Mutating a minibinder against a bacterial tRNA-binding protein

The target was a tRNA-binding protein from an Acidimicrobiaceae bacterium: MSPTGKFHRIDPEGLPYHPESLQRKPDVGLSELLALDVRVGRVVSVEDNDGARDPAYAISVDFGPAIGLLVTSAKVRNYGVDQLLGRLVVGVINLGSRKIASVLSEFLILGALMPDGTVKLLGFDDAEVVPGMSIG

The starting minibinder: SLEKAKEKVKRIIAQYIRYVRSQGKNSLAENFAKIKKKDTLEEIIRELEKLLKEDKENALIIKGLAKRSKHIYEEALEKAAQ

Co-folded model of the target and the binder:
């Protein structure tokens, strides 16, 4: 028996994101959810992230007047630049910073994780949603 | 290269101009446009840092652009030194 010994990324290519294959996580308390700082942001800039191993953009997002602009590397090349610029997105901003390739990732963008490794972003159907609003 | 990095930063500045105009911040957009025209990344970054000190109302936006521009510049310098 040969253990792999390697951690795969949480978003590997292929089937681990099929709904039928994802096991239910253990129950947690409400306090675990509330400890995450999840905010609405608006995409300000989109750059090719040429240093990333997987196709990705570097995306700068305005999270409102209390937080300001944060940058992340995100596998959202399934979107065009013009589809992303000005879009409202959802991000988790209190996970600490991580350097991925040449980009310091300061938040995690949220969406549906697709089996092909891309992300289908959350959206809002109302113009009253503004950067900095909390997600609950 | 430094020239590629400058072009990348100028594209980012153009996106910031579009953003701040959409927010009604036309004076800031004008200042970013002047900075975008500078000849070198070093000049662009210096002018962004100057603007950050002068425009407290928009400090978070200016800081975001300056920080991103500096990161791109420093990475390009690192690659040039290899």

All structures and effects on binding described here were computed, not measured, and may be mistaken.

Step 1. E75D, in the binder's fourth helix, made little difference to the calculation. Glutamate had touched the target's loop residue S102 and formed a hydrogen bond with it, while the shorter aspartate stayed in contact without the bond. That suggested the bond contributed little. The starting sequence remained the working design.

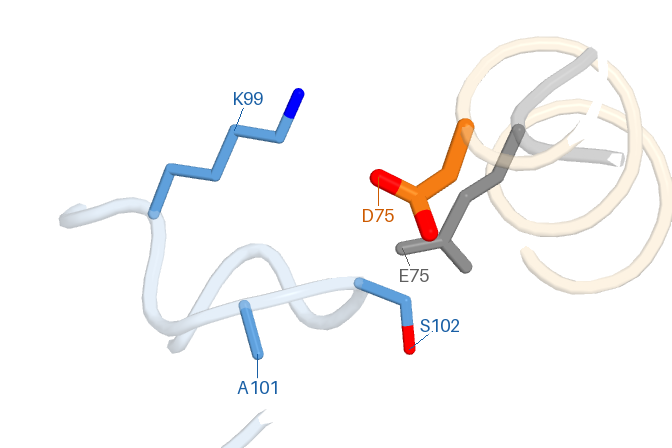
E75D near target residues K99, A101 and S102, with the old side chain in gray, the new one in orange and the target in blue. The close-ups each come from a single predicted structure, whose polar contacts are dashed; the text follows the consensus of the predictions, so the two can differ.

Step 2. Q15K, in the first helix, was strongly disfavored by the calculation. Glutamine had rested against the target's S45 and L85 and hydrogen-bonded to the backbone of V46. With lysine, the binder could not be placed reliably. A longer, charged side chain probably made a poor substitute for a neutral amide beside this strand.

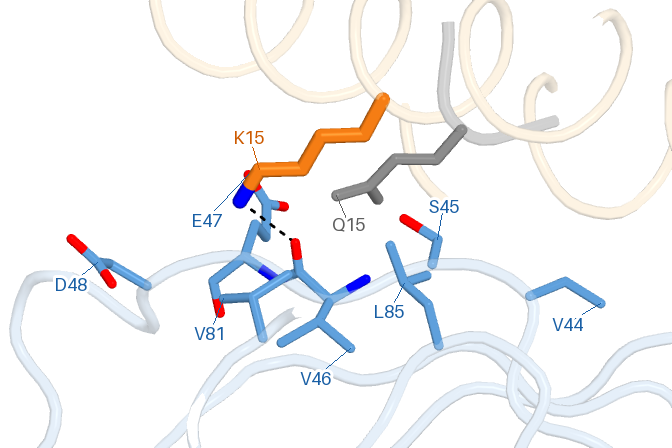
Q15K with target residues S45, V46 and L85.

Step 3. The calculation disfavored K67R in the fourth helix. Lysine and arginine each formed a salt bridge with the target's E106, so the contacts did not explain the difference. The working design kept its lysine.

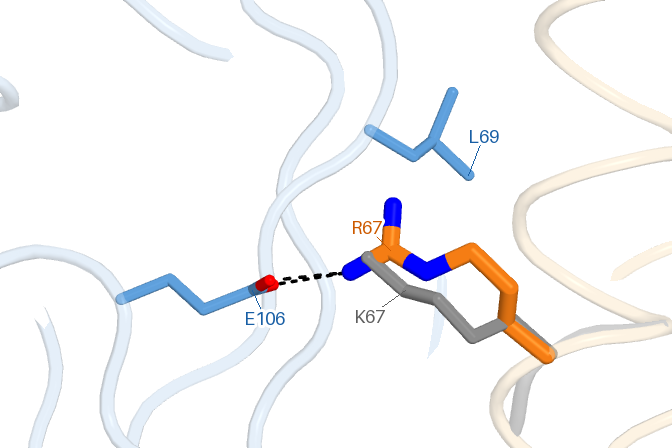
K67R beside target residues L69 and E106.

Step 4. I61W, also in the fourth helix, was heavily disfavored. Isoleucine had only grazed the target's L69, and tryptophan made fuller contact. Elsewhere, binder K8 and R18 lost their salt bridges to target E47 and D82, binder R11 paired with E47, and binder Q15 traded contact with target L85 for a hydrogen bond to S45. The bulky ring may have disturbed the fit, though the contacts gave no clear cause.

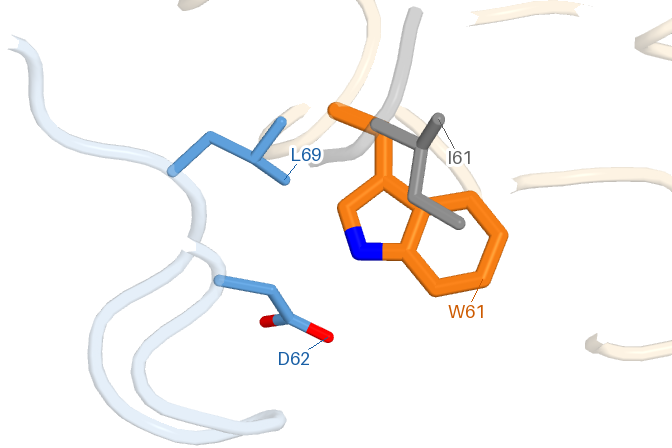
I61W with target residues D62 and L69.

Step 5. K8L, in the first helix, was disfavored by the calculation. Lysine had made a salt bridge to the target's E47 and a hydrogen bond to the backbone of D48, whereas leucine simply leaned on E47. Binder I12 lost contact with E47, and binder R11, Q15 and R18 shifted as in step 4. A hydrocarbon side chain seemed less suited to this acidic patch.

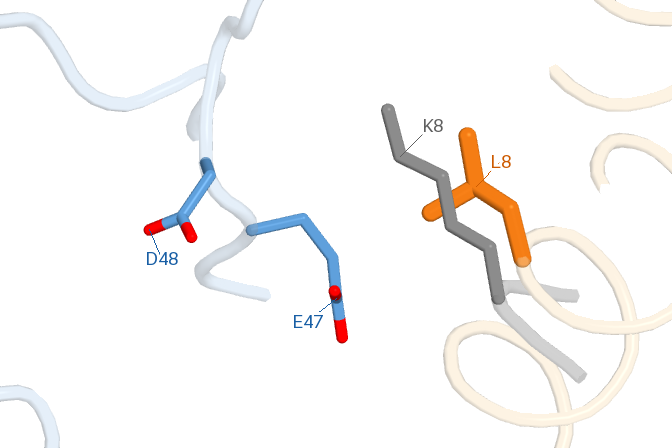
K8L next to target residues E47 and D48.

Step 6. The calculation was about neutral on H71N in the fourth helix, and the mutation was not kept. Histidine had touched the target's S102 and hydrogen-bonded to its backbone, but asparagine found no lasting partner. Binder K8 and R68 lost their salt bridges to target E47, while binder R11 gained one and Q15 bonded to target S45. Either the histidine mattered little or these gains offset the losses.

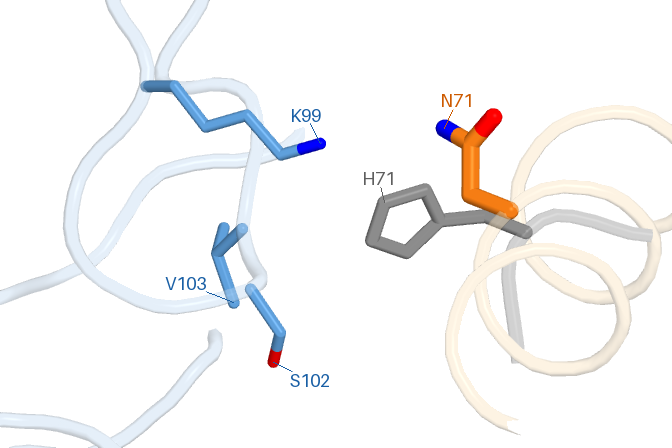
H71N near target residues K99, S102 and V103.

Step 7. Q15N was strongly disfavored. Asparagine kept the amide group on a side chain one carbon shorter, yet no dependable binding arrangement emerged. Together with step 2, this suggested that the position needed glutamine's length as well as its chemistry to reach the backbone of the target's V46.

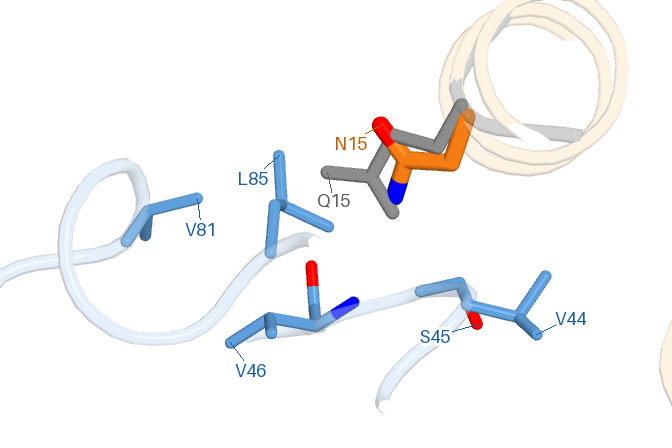
Q15N overlaid on the earlier design's pose, with target residues S45, V46 and L85.

Step 8. Y19V, further along the first helix, was disfavored by a wide margin. Tyrosine had lain against the target's R42, V44 and D62, with a hydrogen bond to D62. Valine kept V44 and touched L85 and G86 instead. Binder Q15 gained contact with target V46, but binder K8 lost its bond to target D48, and binder E75 let go of target S102. The small branched side chain apparently could not replace the ring and its hydroxyl.

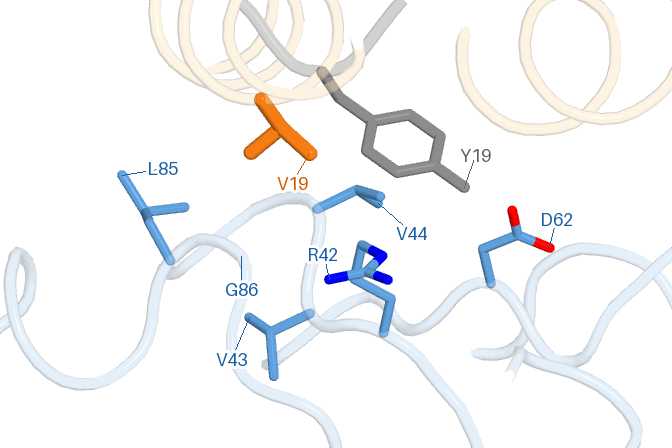
Y19V among target residues R42, V44, D62, L85 and G86.

Step 9. The calculation strongly disfavored I12R in the first helix. Isoleucine had sat against the target's E47. Arginine formed a salt bridge with it and a hydrogen bond to target S60, while binder Q15 gained a bond to target S45 and binder K8 lost its bond to target D48. The new contacts looked attractive, but fitting a long, charged side chain here may have cost more than they returned.

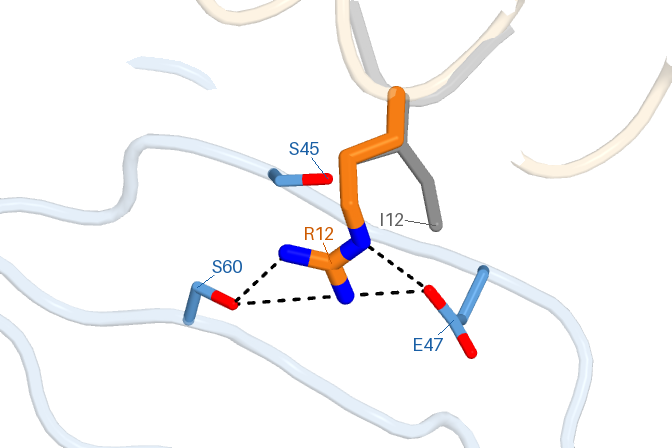
I12R with target residues S45, E47 and S60.

Step 10. I12Y was also strongly disfavored. With an aromatic ring replacing the isoleucine next to the target's E47, the prediction settled on no trustworthy placement of the binder. Tyrosine and arginine differ in chemistry but are both large, which pointed to limited room at this position.

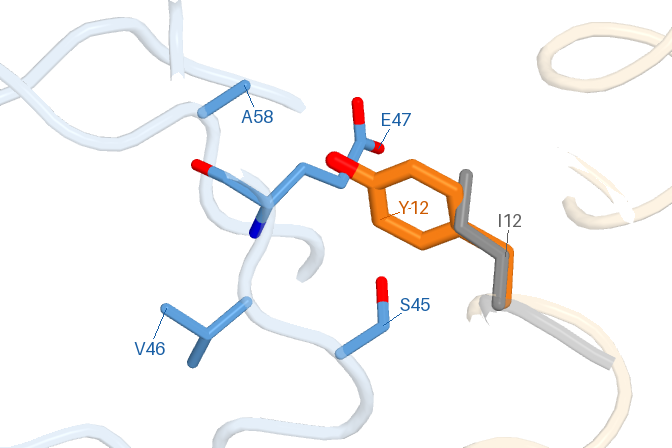
I12Y overlaid on the earlier design's pose, with target residues S45, V46, E47 and A58.

Step 11. L60V, in the fourth helix, was neither favored nor disfavored to any clear degree. Leucine had touched P65 and G68 in a target loop, and the shorter valine reached only G68. The lost proline contact appeared to cost little, and leucine stayed in the working design.

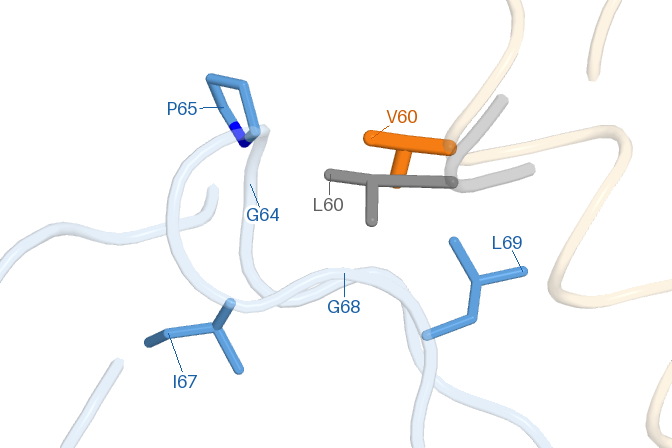
L60V beside target residues G64, P65, G68 and L69.

Step 12. I12V left the calculation's verdict about the same and was not carried forward. Valine rested on the target's E47 just as isoleucine had. Set against the arginine and tyrosine results, this supported a preference for a compact, nonpolar side chain at binder position 12.

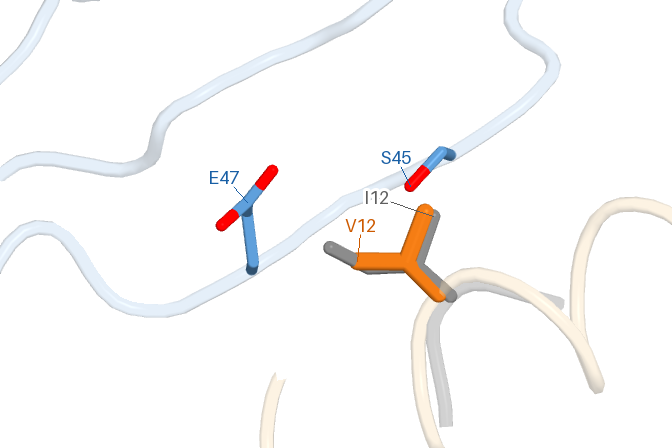
I12V next to target residues S45 and E47.

Step 13. Y19W was sharply disfavored by the calculation. Tyrosine had fitted against the target's R42, V44 and D62, but tryptophan gave no reliable complex to inspect. Since both a smaller residue and a larger aromatic one had fared badly, the site probably depended on tyrosine's particular shape, its hydrogen bond to D62, or both.

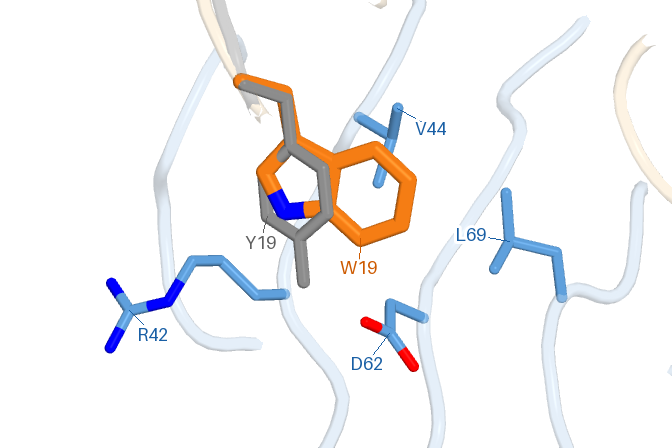
Y19W overlaid on the earlier design's pose, with target residues R42, V44, D62 and L69.

Step 14. R68Y, in the fourth helix, was favored by the calculation and entered the working design. Arginine had formed a salt bridge with the target's E47, whereas tyrosine settled against S60 and V71 on the target's strands. Covering that uncharged surface with a ring may have been worth more than the charge pair. Binder R11 also took over from K8 in bridging to E47, binder Q15 exchanged target L85 for a hydrogen bond to S45, and binder R18 lost its bridge to target D82. The same shifts had accompanied I61W, so they were unlikely to explain the gain alone.

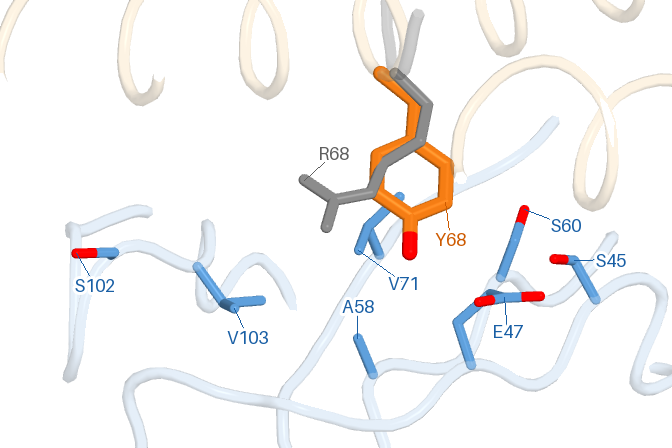
R68Y among target residues E47, A58, S60 and V71.

Step 15. The calculation favored L60Y, which joined R68Y in the working design. Leucine had reached the target's P65 and G68, and tyrosine extended that footprint to G64 and L69. Binder Y19 also renewed its contact with target R42. Glycines leave the backbone exposed, so this loop plausibly offered a broad, flat ring more to lie on than leucine or valine could cover.

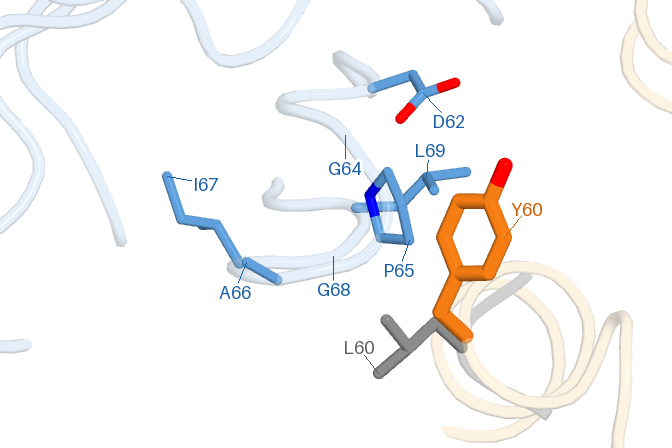
L60Y beside target residues G64, P65, G68 and L69.

Step 16. E78D, near the end of the fourth helix, had no appreciable effect on the calculation and was set aside. Glutamate had only brushed the target's K99, and aspartate made no persistent contact. The position seemed too peripheral for the shortening to matter.

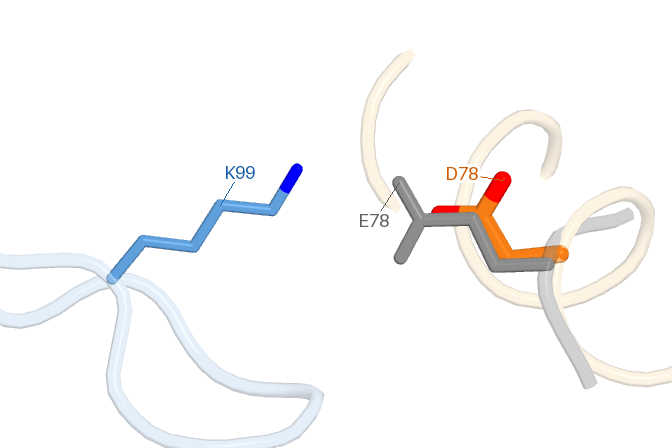
E78D near target residue K99.

Step 17. Q15I was heavily disfavored. In the working design, glutamine touched the target's S45 and hydrogen-bonded to both S45 and the backbone of V46. Isoleucine's side chain could offer no such bonds, and the binder's placement became uncertain. As with lysine and asparagine, the likely problem was the lack of an amide at a suitable distance from the strand.

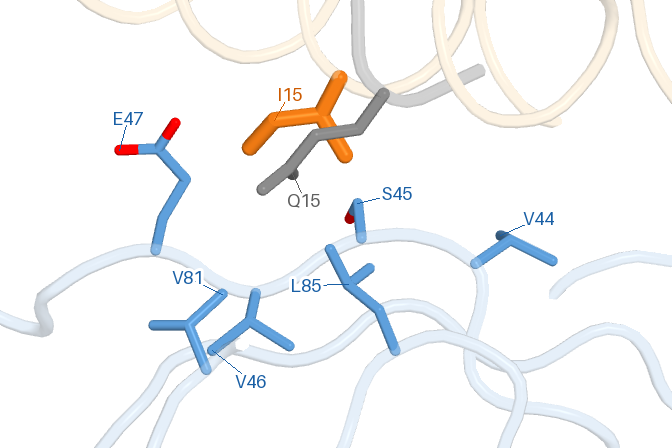
Q15I with target residues S45, V46 and L85.

Step 18. The calculation was largely indifferent to E75M, so glutamate stayed. By this point, binder E75 formed a salt bridge with the target's K99 as well as its hydrogen bond to S102. Methionine touched both residues without either polar interaction. Like step 1, this suggested that specific bonds from this position added little.

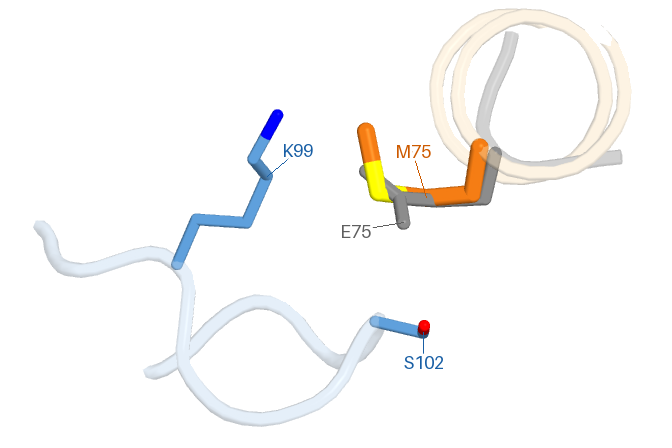
E75M next to target residues K99 and S102.

Step 19. Y68E was disfavored by the calculation, and tyrosine was retained. Glutamate still touched the target's V71 and formed a hydrogen bond to S60. Binder Q15 and R18 recovered their contacts with target L85 and D82, but binder Y16, I61 and H71 lost theirs with target S60, L69 and K99, respectively. Tyrosine had now outperformed residues of either charge, perhaps because its ring both covered this patch and helped seat its neighbors.

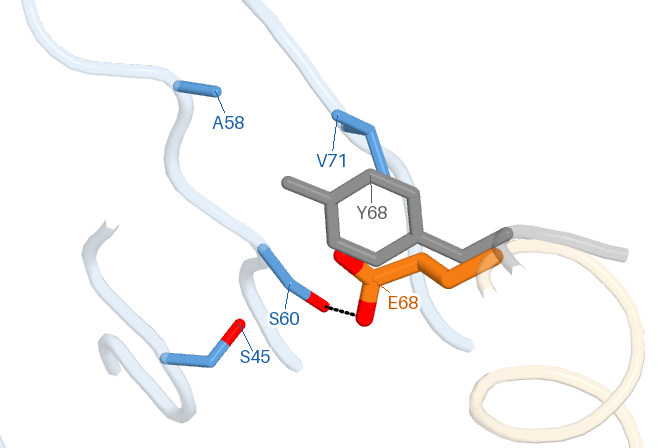
Y68E among target residues S45, A58, S60 and V71.

The best design overall carried R68Y+L60Y, and the calculation strongly favored it over the start, with a confidently predicted interface. Its sequence was: SLEKAKEKVKRIIAQYIRYVRSQGKNSLAENFAKIKKKDTLEEIIRELEKLLKEDKENAYIIKGLAKYSKHIYEEALEKAAQ

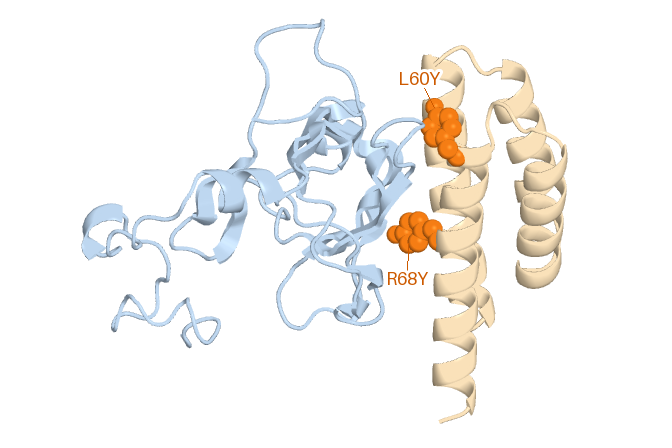
The whole final complex, with the target in pale blue, the binder in pale orange and the side chains changed by R68Y+L60Y as orange spheres.

Against this target, the predictions favored a binder whose first helix closely matched the strand around the target's V44 to E47. Binder position 15 called for glutamine, bonding to target S45 and the V46 backbone. Position 19 called for tyrosine, lying on target R42 and V44 and bonding to D62. Position 12 suited a compact nonpolar residue, either isoleucine or valine, and lysine was preferred to leucine at position 8. Binder R11 and Y16 also sat in the final interface, although no mutation tested them.

On the fourth helix, the predictions favored tyrosine at position 60, over the target's loop from G64 to G68, and at position 68, over target S60 and V71. Lysine was preferred to arginine at position 67, opposite target E106, while binder positions 71, 75 and 78 tolerated the substitutions tried. The changes to avoid, by these predictions, were large side chains at position 12, tryptophan at 61, a charged residue at 68, and replacements for the binder's Q15 or Y19, even ones that looked conservative.